User: The target is DNA-directed RNA polymerase subunit Rpo5 from a Candidatus Woesearchaeota archaeon.

Target sequence: MPKTIKIQDHILVPKHVLLTKEEAQALFSKYNITPSQMPMISAKDPAIKELNAEVGDVIKVLRNSQTEKDAVFFRIVKAD

Starting nanobody, numbered sequentially along the chain: QVQLQESGGGSVQAGGSLRLSCVASGSIFSNLPMDWYRQAPGKQRELVAGILLLGTTYYGDFVKGRFTISRDNAKNTVYLQMDSLKPEDTAVYYCAAYEWRTPGSTRSYWGHGTQVTVSS

Backbone model:
Amino acid sequence: MPKTIKIQDHILVPKHVLLTKEEAQALFSKYNITPSQMPMISAKDPAIKELNAEVGDVIKVLRNSQTEKDAVFFRIVKAD
Amino acid sequence: QVQLQESGGGSVQAGGSLRLSCVASGSIFSNLPMDWYRQAPGKQRELVAGILLLGTTYYGDFVKGRFTISRDNAKNTVYLQMDSLKPEDTAVYYCAAYEWRTPGSTRSYWGHGTQVTVSS
Repeated sequence: MPKTIKIQDHILVPKHVLLTKEEAQALFSKYNITPSQMPMISAKDPAIKELNAEVGDVIKVLRNSQTEKDAVFFRIVKAD
Repeated sequence: QVQLQESGGGSVQAGGSLRLSCVASGSIFSNLPMDWYRQAPGKQRELVAGILLLGTTYYGDFVKGRFTISRDNAKNTVYLQMDSLKPEDTAVYYCAAYEWRTPGSTRSYWGHGTQVTVSS
């Protein structure tokens, strides 16, 4: 058991925020985004497994801001 | 061009309160997703709070109900009400806003930061 540690506890990883369906739809509509154009992330990805995301959900990713450009981006959840 | 200006920082004793403001100007649309971050010396910048397009909010785990983000779309201003402040909250606080460039990608704009100092 000592060698089984949740990856989030040991890594300064980017924050992942699960958008509500309403916020995701509003975002798509405001910016005329087609969901198929978005980068994807697996529902099984360790970074989002605690969020209980479903296929089609949108994840906001907050990266380390040491590099100023593209500190935030969005991905859509796909089946593995 | 988007410009962000934070204000409201300062020094307070532990247990005190401060209200930060972030005013956005330039070509940014009102009600854009906006976040507050903080950075203490020697630490990485970390998320404090965020507010999404329809007003949905989220907070970093350390906030534990002590801070509240809000927005006044008519003034292009986002607020961070900070209550029950602790010395560990001492940091420079930055607001950030995002403008979409392509699907799935954004351009980030950052303020200069406002210092918050909490003494015991």

Expert: All structures and binding outcomes discussed here are computed predictions, not measurements.

User: What does Leu53→Tyr do in the binder's CDR2?

Expert: The modelled interaction gets much weaker. Leu53 lies against Ala26 and Lys30 on a target helix, with its backbone hydrogen-bonded to Glu23. The tyrosine variant has no reliable pose, perhaps because the ring is too bulky here. The starting sequence remains the working design.

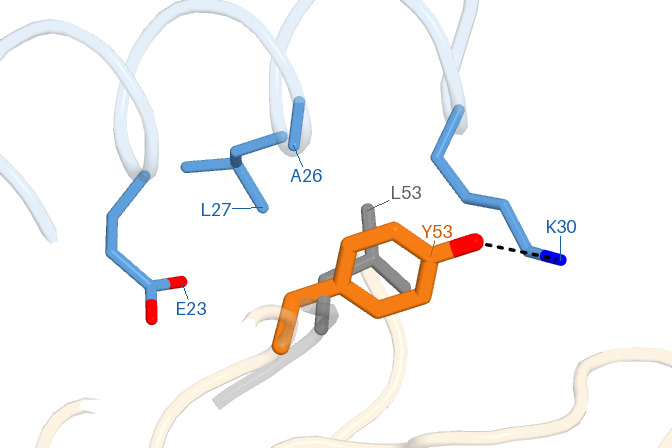
Leu53→Tyr beside target Glu23, Ala26, Leu27 and Lys30, with the old side chain gray, the new one orange and target residues blue. Only one of the repeated predictions is pictured each time, with dashes for its possible hydrogen bonds; only those that persist from model to model count as bonds in the text.

User: How about Phe29→Tyr in CDR1?

Expert: The predicted effect is essentially neutral. Phe29 rests against the target's Lys30, and tyrosine keeps that contact while also reaching Tyr31. The added hydroxyl seems tolerated but brings no clear benefit, so phenylalanine stays.

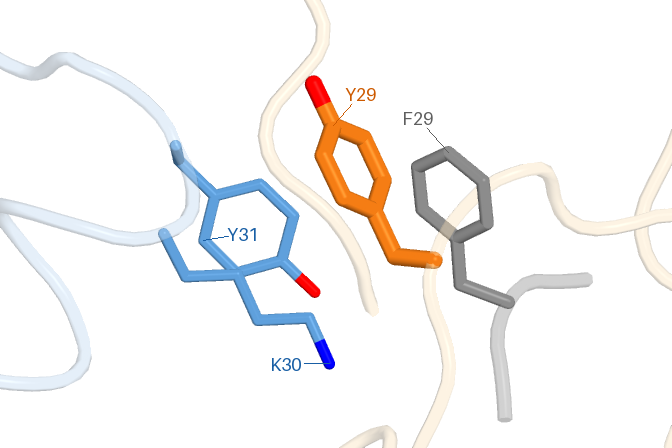
Phe29→Tyr with target Lys30 and Tyr31.

User: And Leu52→His in CDR2?

Expert: This variant is predicted to bind far more weakly. Leu52 sits against the target's Leu19 and Glu23, whereas with histidine the complex cannot be placed with confidence. A rigid, polar ring is probably a poor substitute for leucine beside the hydrophobic Leu19. The swap is dropped.

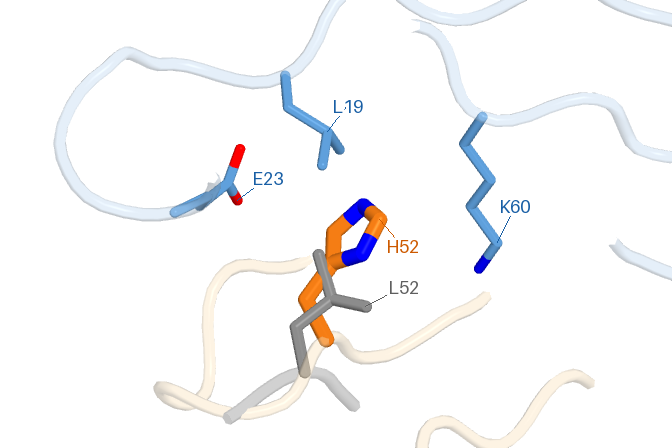
Leu52→His with target Leu19, Glu23 and Lys60.

User: What happens with Thr56→Ser, in the same loop?

Expert: The modelled interaction gets stronger. Thr56 hydrogen-bonds to the target's Glu23 through both backbone and side chain. Serine preserves this, adds a hydrogen bond to the backbone of Lys3 and touches Ile5. Shedding the methyl group may let the target's N-terminal segment settle closer.

Elsewhere, binder Gln39 gains a hydrogen bond to target Gln66, binder Arg101 a salt bridge to Asp70, and binder Gly104 a backbone hydrogen bond to Phe74. Ser56 enters the working design.

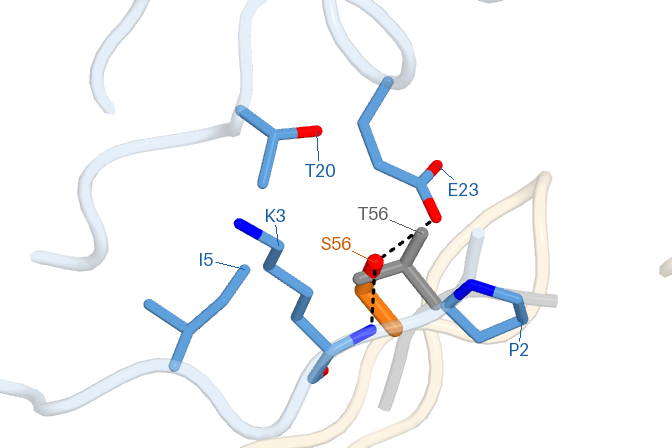
Thr56→Ser with target Pro2, Lys3, Ile5, Thr20 and Glu23.

User: What about Leu52→Phe/Ser56→Thr?

Expert: The predicted effect is negative. Phe52 keeps leucine's contacts with target Leu19 and Glu23 and extends to Val17 and Lys60, but restoring threonine gives up Lys3 and Ile5. Binder Leu47 and Tyr58 also lose touch with target Lys15 and Leu62, respectively. Since this undoes a favorable swap, the decline cannot be pinned on phenylalanine. Neither change is kept.

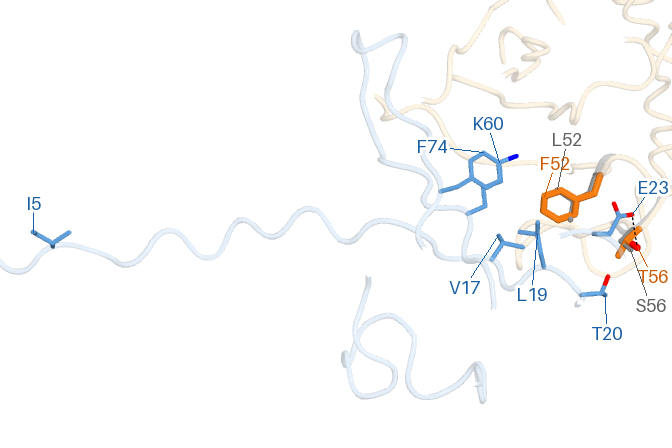
Leu52→Phe/Ser56→Thr with target Ile5, Val17, Leu19, Thr20, Glu23, Lys60 and Phe74.

User: How does Leu53→Ala fare?

Expert: It is predicted to bind much more weakly, and no dependable pose emerges. Alanine could in principle still make the backbone hydrogen bond to target Glu23, but its methyl group probably cannot cover Ala26 and Lys30 as leucine does. Leu53 stays.

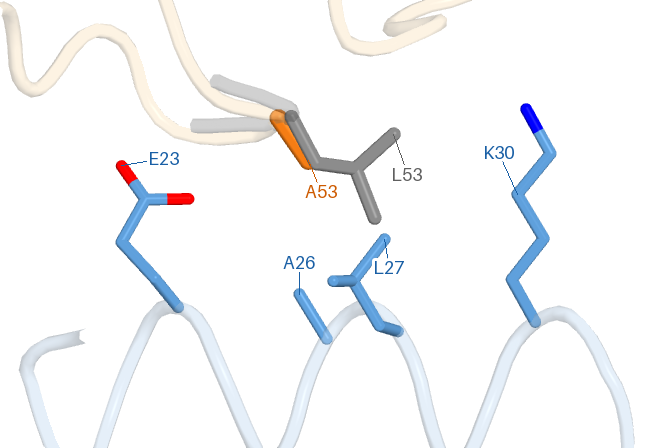
Leu53→Ala with target Glu23, Ala26, Leu27 and Lys30.

User: And Leu53→Thr?

Expert: Here the modelled interaction gets far weaker. Threonine retains the backbone bond to target Glu23 and the contact with Ala26, but no longer reaches Lys30. The bonds that binder Gln39, Arg101 and Gly104 gained with Ser56 also vanish. Taken with tyrosine and alanine, this suggests that the helix needs a nonpolar side chain of about leucine's size, so leucine remains.

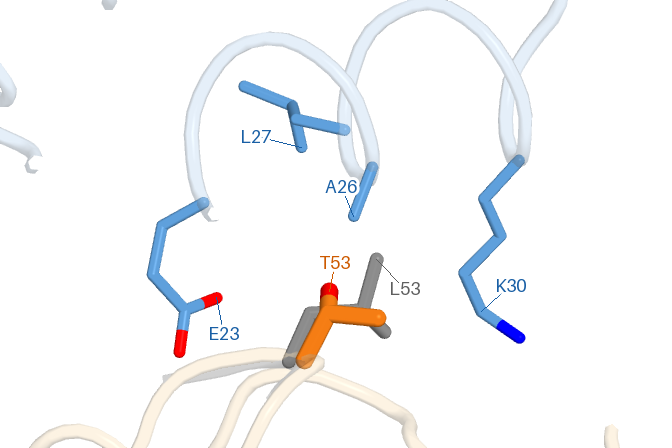
Leu53→Thr with target Glu23, Ala26, Leu27 and Lys30.

User: What comes of Tyr58→Phe/Gly104→Ile, in CDR2 and CDR3?

Expert: The predicted effect is strongly negative. Phe58 still lies against target Ile5, Ile7, Val17 and Leu62, but lacks the hydroxyl that bonded to Lys60. Ile104 touches Gln37 and loses glycine's backbone hydrogen bond to Phe74, possibly because a branched residue restricts the loop's shape. Binder Gln39, Arg101 and Ser108 lose polar contacts too. Either swap could be responsible, and both are discarded.

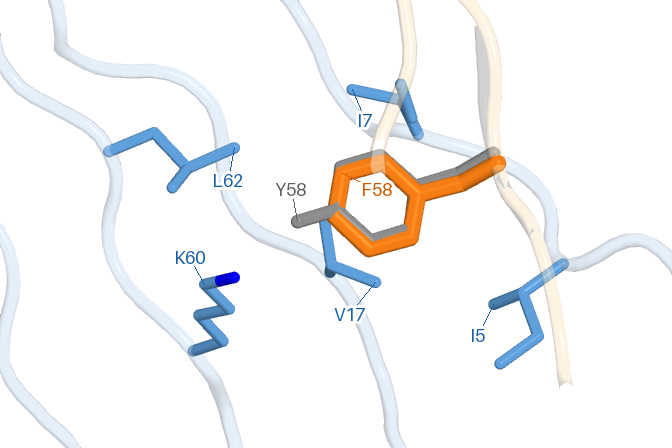
The Tyr58→Phe site with target Ile5, Ile7, Val17, Lys60 and Leu62.

User: What does Asp35→His do in CDR1?

Expert: The variant is predicted to bind far more weakly, with no trustworthy placement on the target. Asp35 forms a salt bridge with Lys60 on a target strand. Histidine is larger and carries no negative charge, so losing that pairing is a likely cause. The working design keeps aspartate.

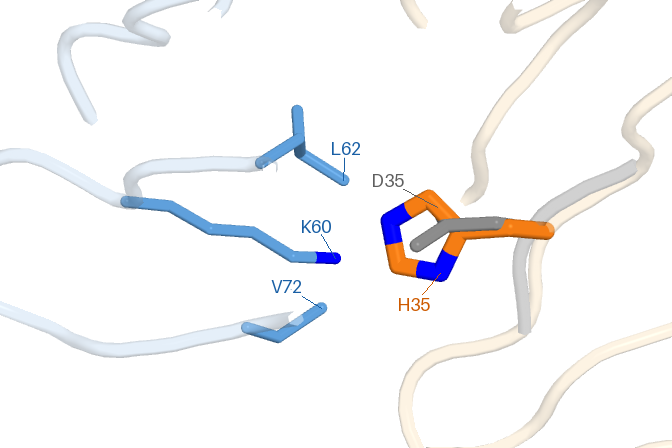
Asp35→His laid onto the earlier design's pose, with target Lys60, Leu62 and Val72.

User: And Asp35→Glu/Leu54→Ser?

Expert: The modelled interaction gets much weaker, and the pose is too uncertain to read contacts from. Glutamate keeps the charge that pairs with target Lys60, but its extra length may misplace it. Serine removes the leucine side chain that lay along Glu22, Glu23 and Ala26. The two effects cannot be separated, and neither swap is adopted.

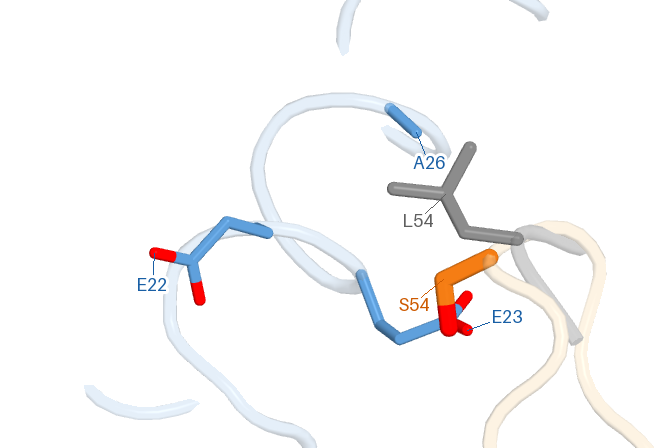
The Leu54→Ser site laid onto the earlier design's pose, with target Glu22, Glu23 and Ala26.

User: What about Met34→Val in CDR1?

Expert: This one is predicted to bind more tightly. Neither methionine nor valine makes steady contact with the target. Next door, binder Asp35 gains a contact with target Leu62, while binder Ser108 loses its hydrogen bonds to the Lys69 backbone. The contacts don't readily explain the gain, though valine may act indirectly by adjusting how the loop sits. Val34 joins Ser56 in the working design.

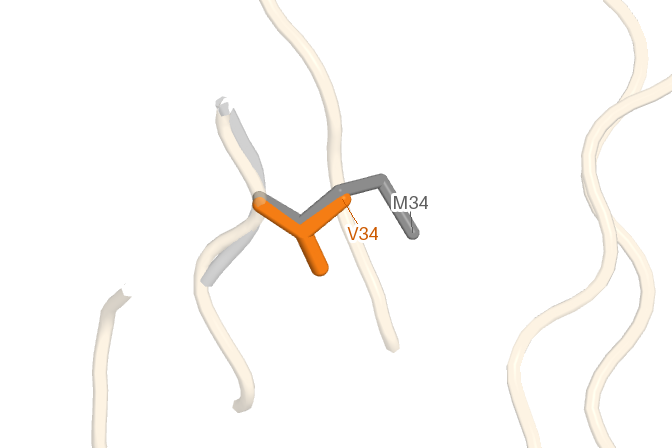
Met34→Val, with no target residue close enough to be drawn.

User: How does Pro103→Ile/Gly104→Leu in CDR3 turn out?

Expert: Its predicted effect is negative. Pro103 contacts target Gln37 and Met38, while isoleucine keeps only Gln37. Leu104 just grazes Gln37 and Pro39, and the backbone bond to Phe74 is gone, as is binder Asp35's contact with Leu62. Both variants replacing Gly104 lose that bond, which hints that glycine suits the loop, although each carries another swap. The pair is set aside.

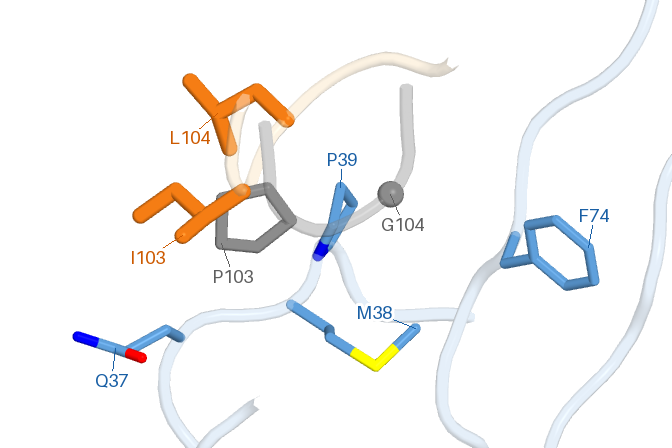
Pro103→Ile/Gly104→Leu with target Gln37, Met38, Pro39 and Phe74.

User: And Trp100→Tyr/Pro103→Lys, also in CDR3?

Expert: With these, the modelled interaction gets stronger. Trp100 occupies a hydrophobic patch of target Leu27, Tyr31, Ile33, Met38 and Phe74, of which tyrosine keeps Tyr31, Ile33 and Phe74. Lys103 only brushes Gln37 and Pro39, giving up proline's firmer contact with Gln37 and Met38.

Reduced contact doesn't explain an improvement. The smaller ring may fit more comfortably, or removing proline may relax the loop, but neither swap can be credited alone. Both go into the working design.

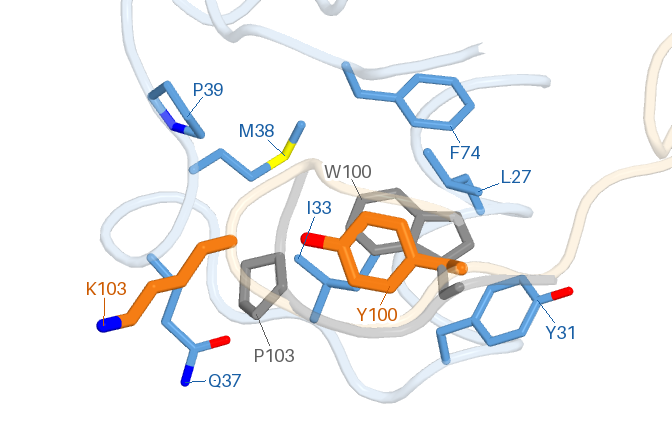
Trp100→Tyr/Pro103→Lys with target Leu27, Tyr31, Ile33, Gln37, Met38, Pro39 and Phe74.

User: What happens with Leu54→His in CDR2?

Expert: The variant is predicted to bind much more weakly. Histidine keeps the backbone bond to target Glu23 and still touches Glu22 and Glu23, but loses Ala26. Farther off, binder Tyr98 loses contact with target Lys60 and Phe74. Nonpolar contact with Ala26 may help seat the whole binder, which would also fit the earlier variant containing Ser54. Leucine is retained.

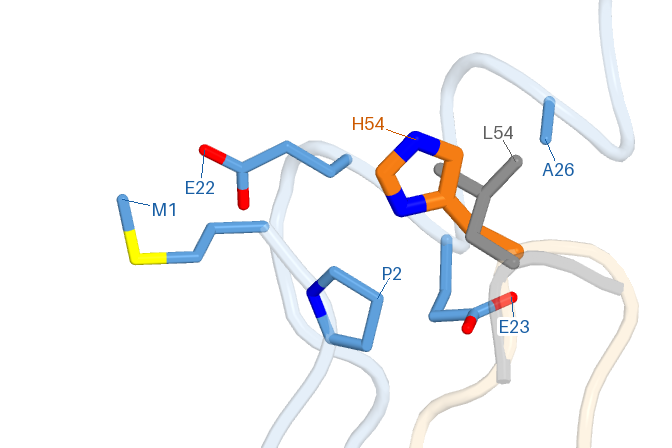
Leu54→His with target Met1, Pro2, Glu22, Glu23 and Ala26.

User: What about Tyr100→Leu?

Expert: The predicted effect is negative. Leucine keeps tyrosine's contacts with target Tyr31, Ile33 and Phe74 and adds Leu27 and Phe28, while binder Lys103 gains a backbone hydrogen bond to Gln37. The added contacts do not account for the decline. An aromatic ring may simply fit better between Tyr31 and Phe74, and Tyr100 stays.

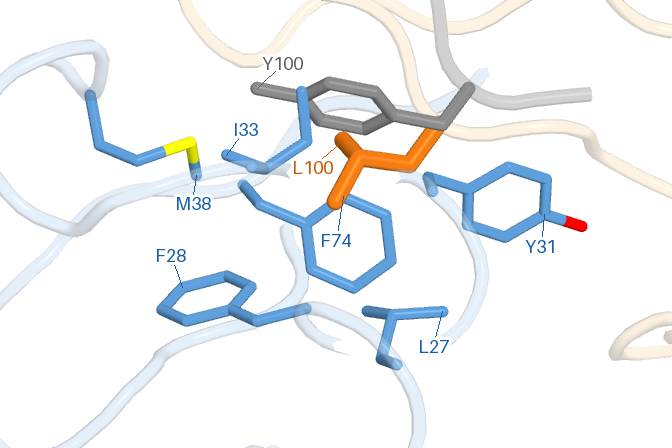
Tyr100→Leu with target Leu27, Phe28, Tyr31, Ile33, Met38 and Phe74.

User: And Leu52→Met?

Expert: The modelled interaction gets weaker. Methionine holds on to target Leu19 and Glu23 and also reaches Lys60, while binder Tyr98 loses Lys60 and Phe74. The longer chain may crowd that neighborhood. Along with the histidine and phenylalanine variants, this suggests a preference for a compact hydrophobic residue, and Leu52 is kept.

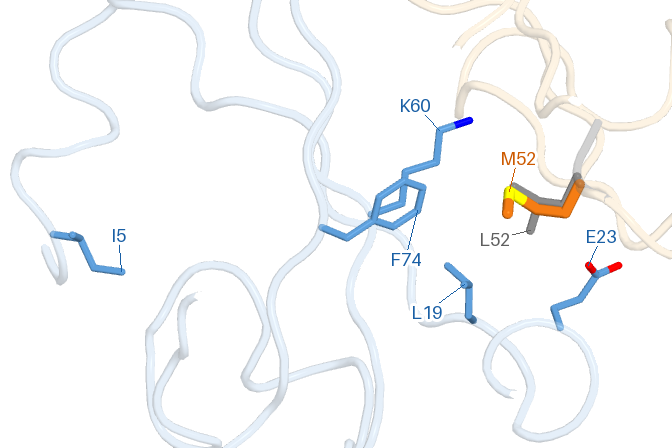
Leu52→Met with target Ile5, Leu19, Glu23, Lys60 and Phe74.

User: Which design comes out best overall?

Expert: The working design carrying Met34→Val/Thr56→Ser/Trp100→Tyr/Pro103→Lys is predicted to bind far more tightly than the start, with a confidently modelled interface.

Its sequence: QVQLQESGGGSVQAGGSLRLSCVASGSIFSNLPVDWYRQAPGKQRELVAGILLLGSTYYGDFVKGRFTISRDNAKNTVYLQMDSLKPEDTAVYYCAAYEYRTKGSTRSYWGHGTQVTVSS

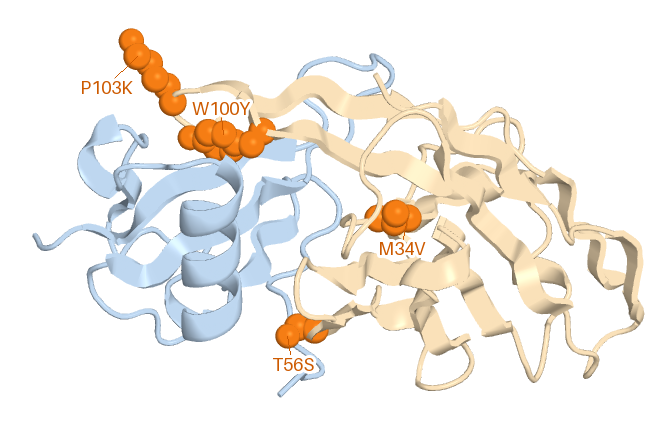
The whole final complex, with the target pale blue, the binder pale orange and side chains that differ from the start as orange spheres.

User: So what does this target want from a binder?

Expert: The predictions favor a closely fitted CDR2. Leucines at binder positions 52, 53 and 54 cover target Leu19 and the helix from Glu22 to Lys30, while the backbone of positions 53 to 56 hydrogen-bonds to Glu23. A small serine at 56 joins that network and, with Thr57, engages the target's N-terminal segment.

On the target's strands, Lys60 is paired with the negative charge of binder Asp35 and the hydroxyl of Tyr58. In CDR3, Tyr98 lies against target Lys60, Val72 and Phe74, tyrosine is preferred to leucine at 100, and Gly104 bonds to the Phe74 backbone. Valine is favored at 34 without steady target contact, and Lys103 is supported only in combination with Tyr100.

The predictions argue against histidine at 35, 52 or 54, methionine at 52, shrinking or enlarging Leu53 and, less certainly, bulky residues at 104. Touching more target residues is not enough: the models favor side chains that fit while preserving the polar bonds around Glu23 and Lys60.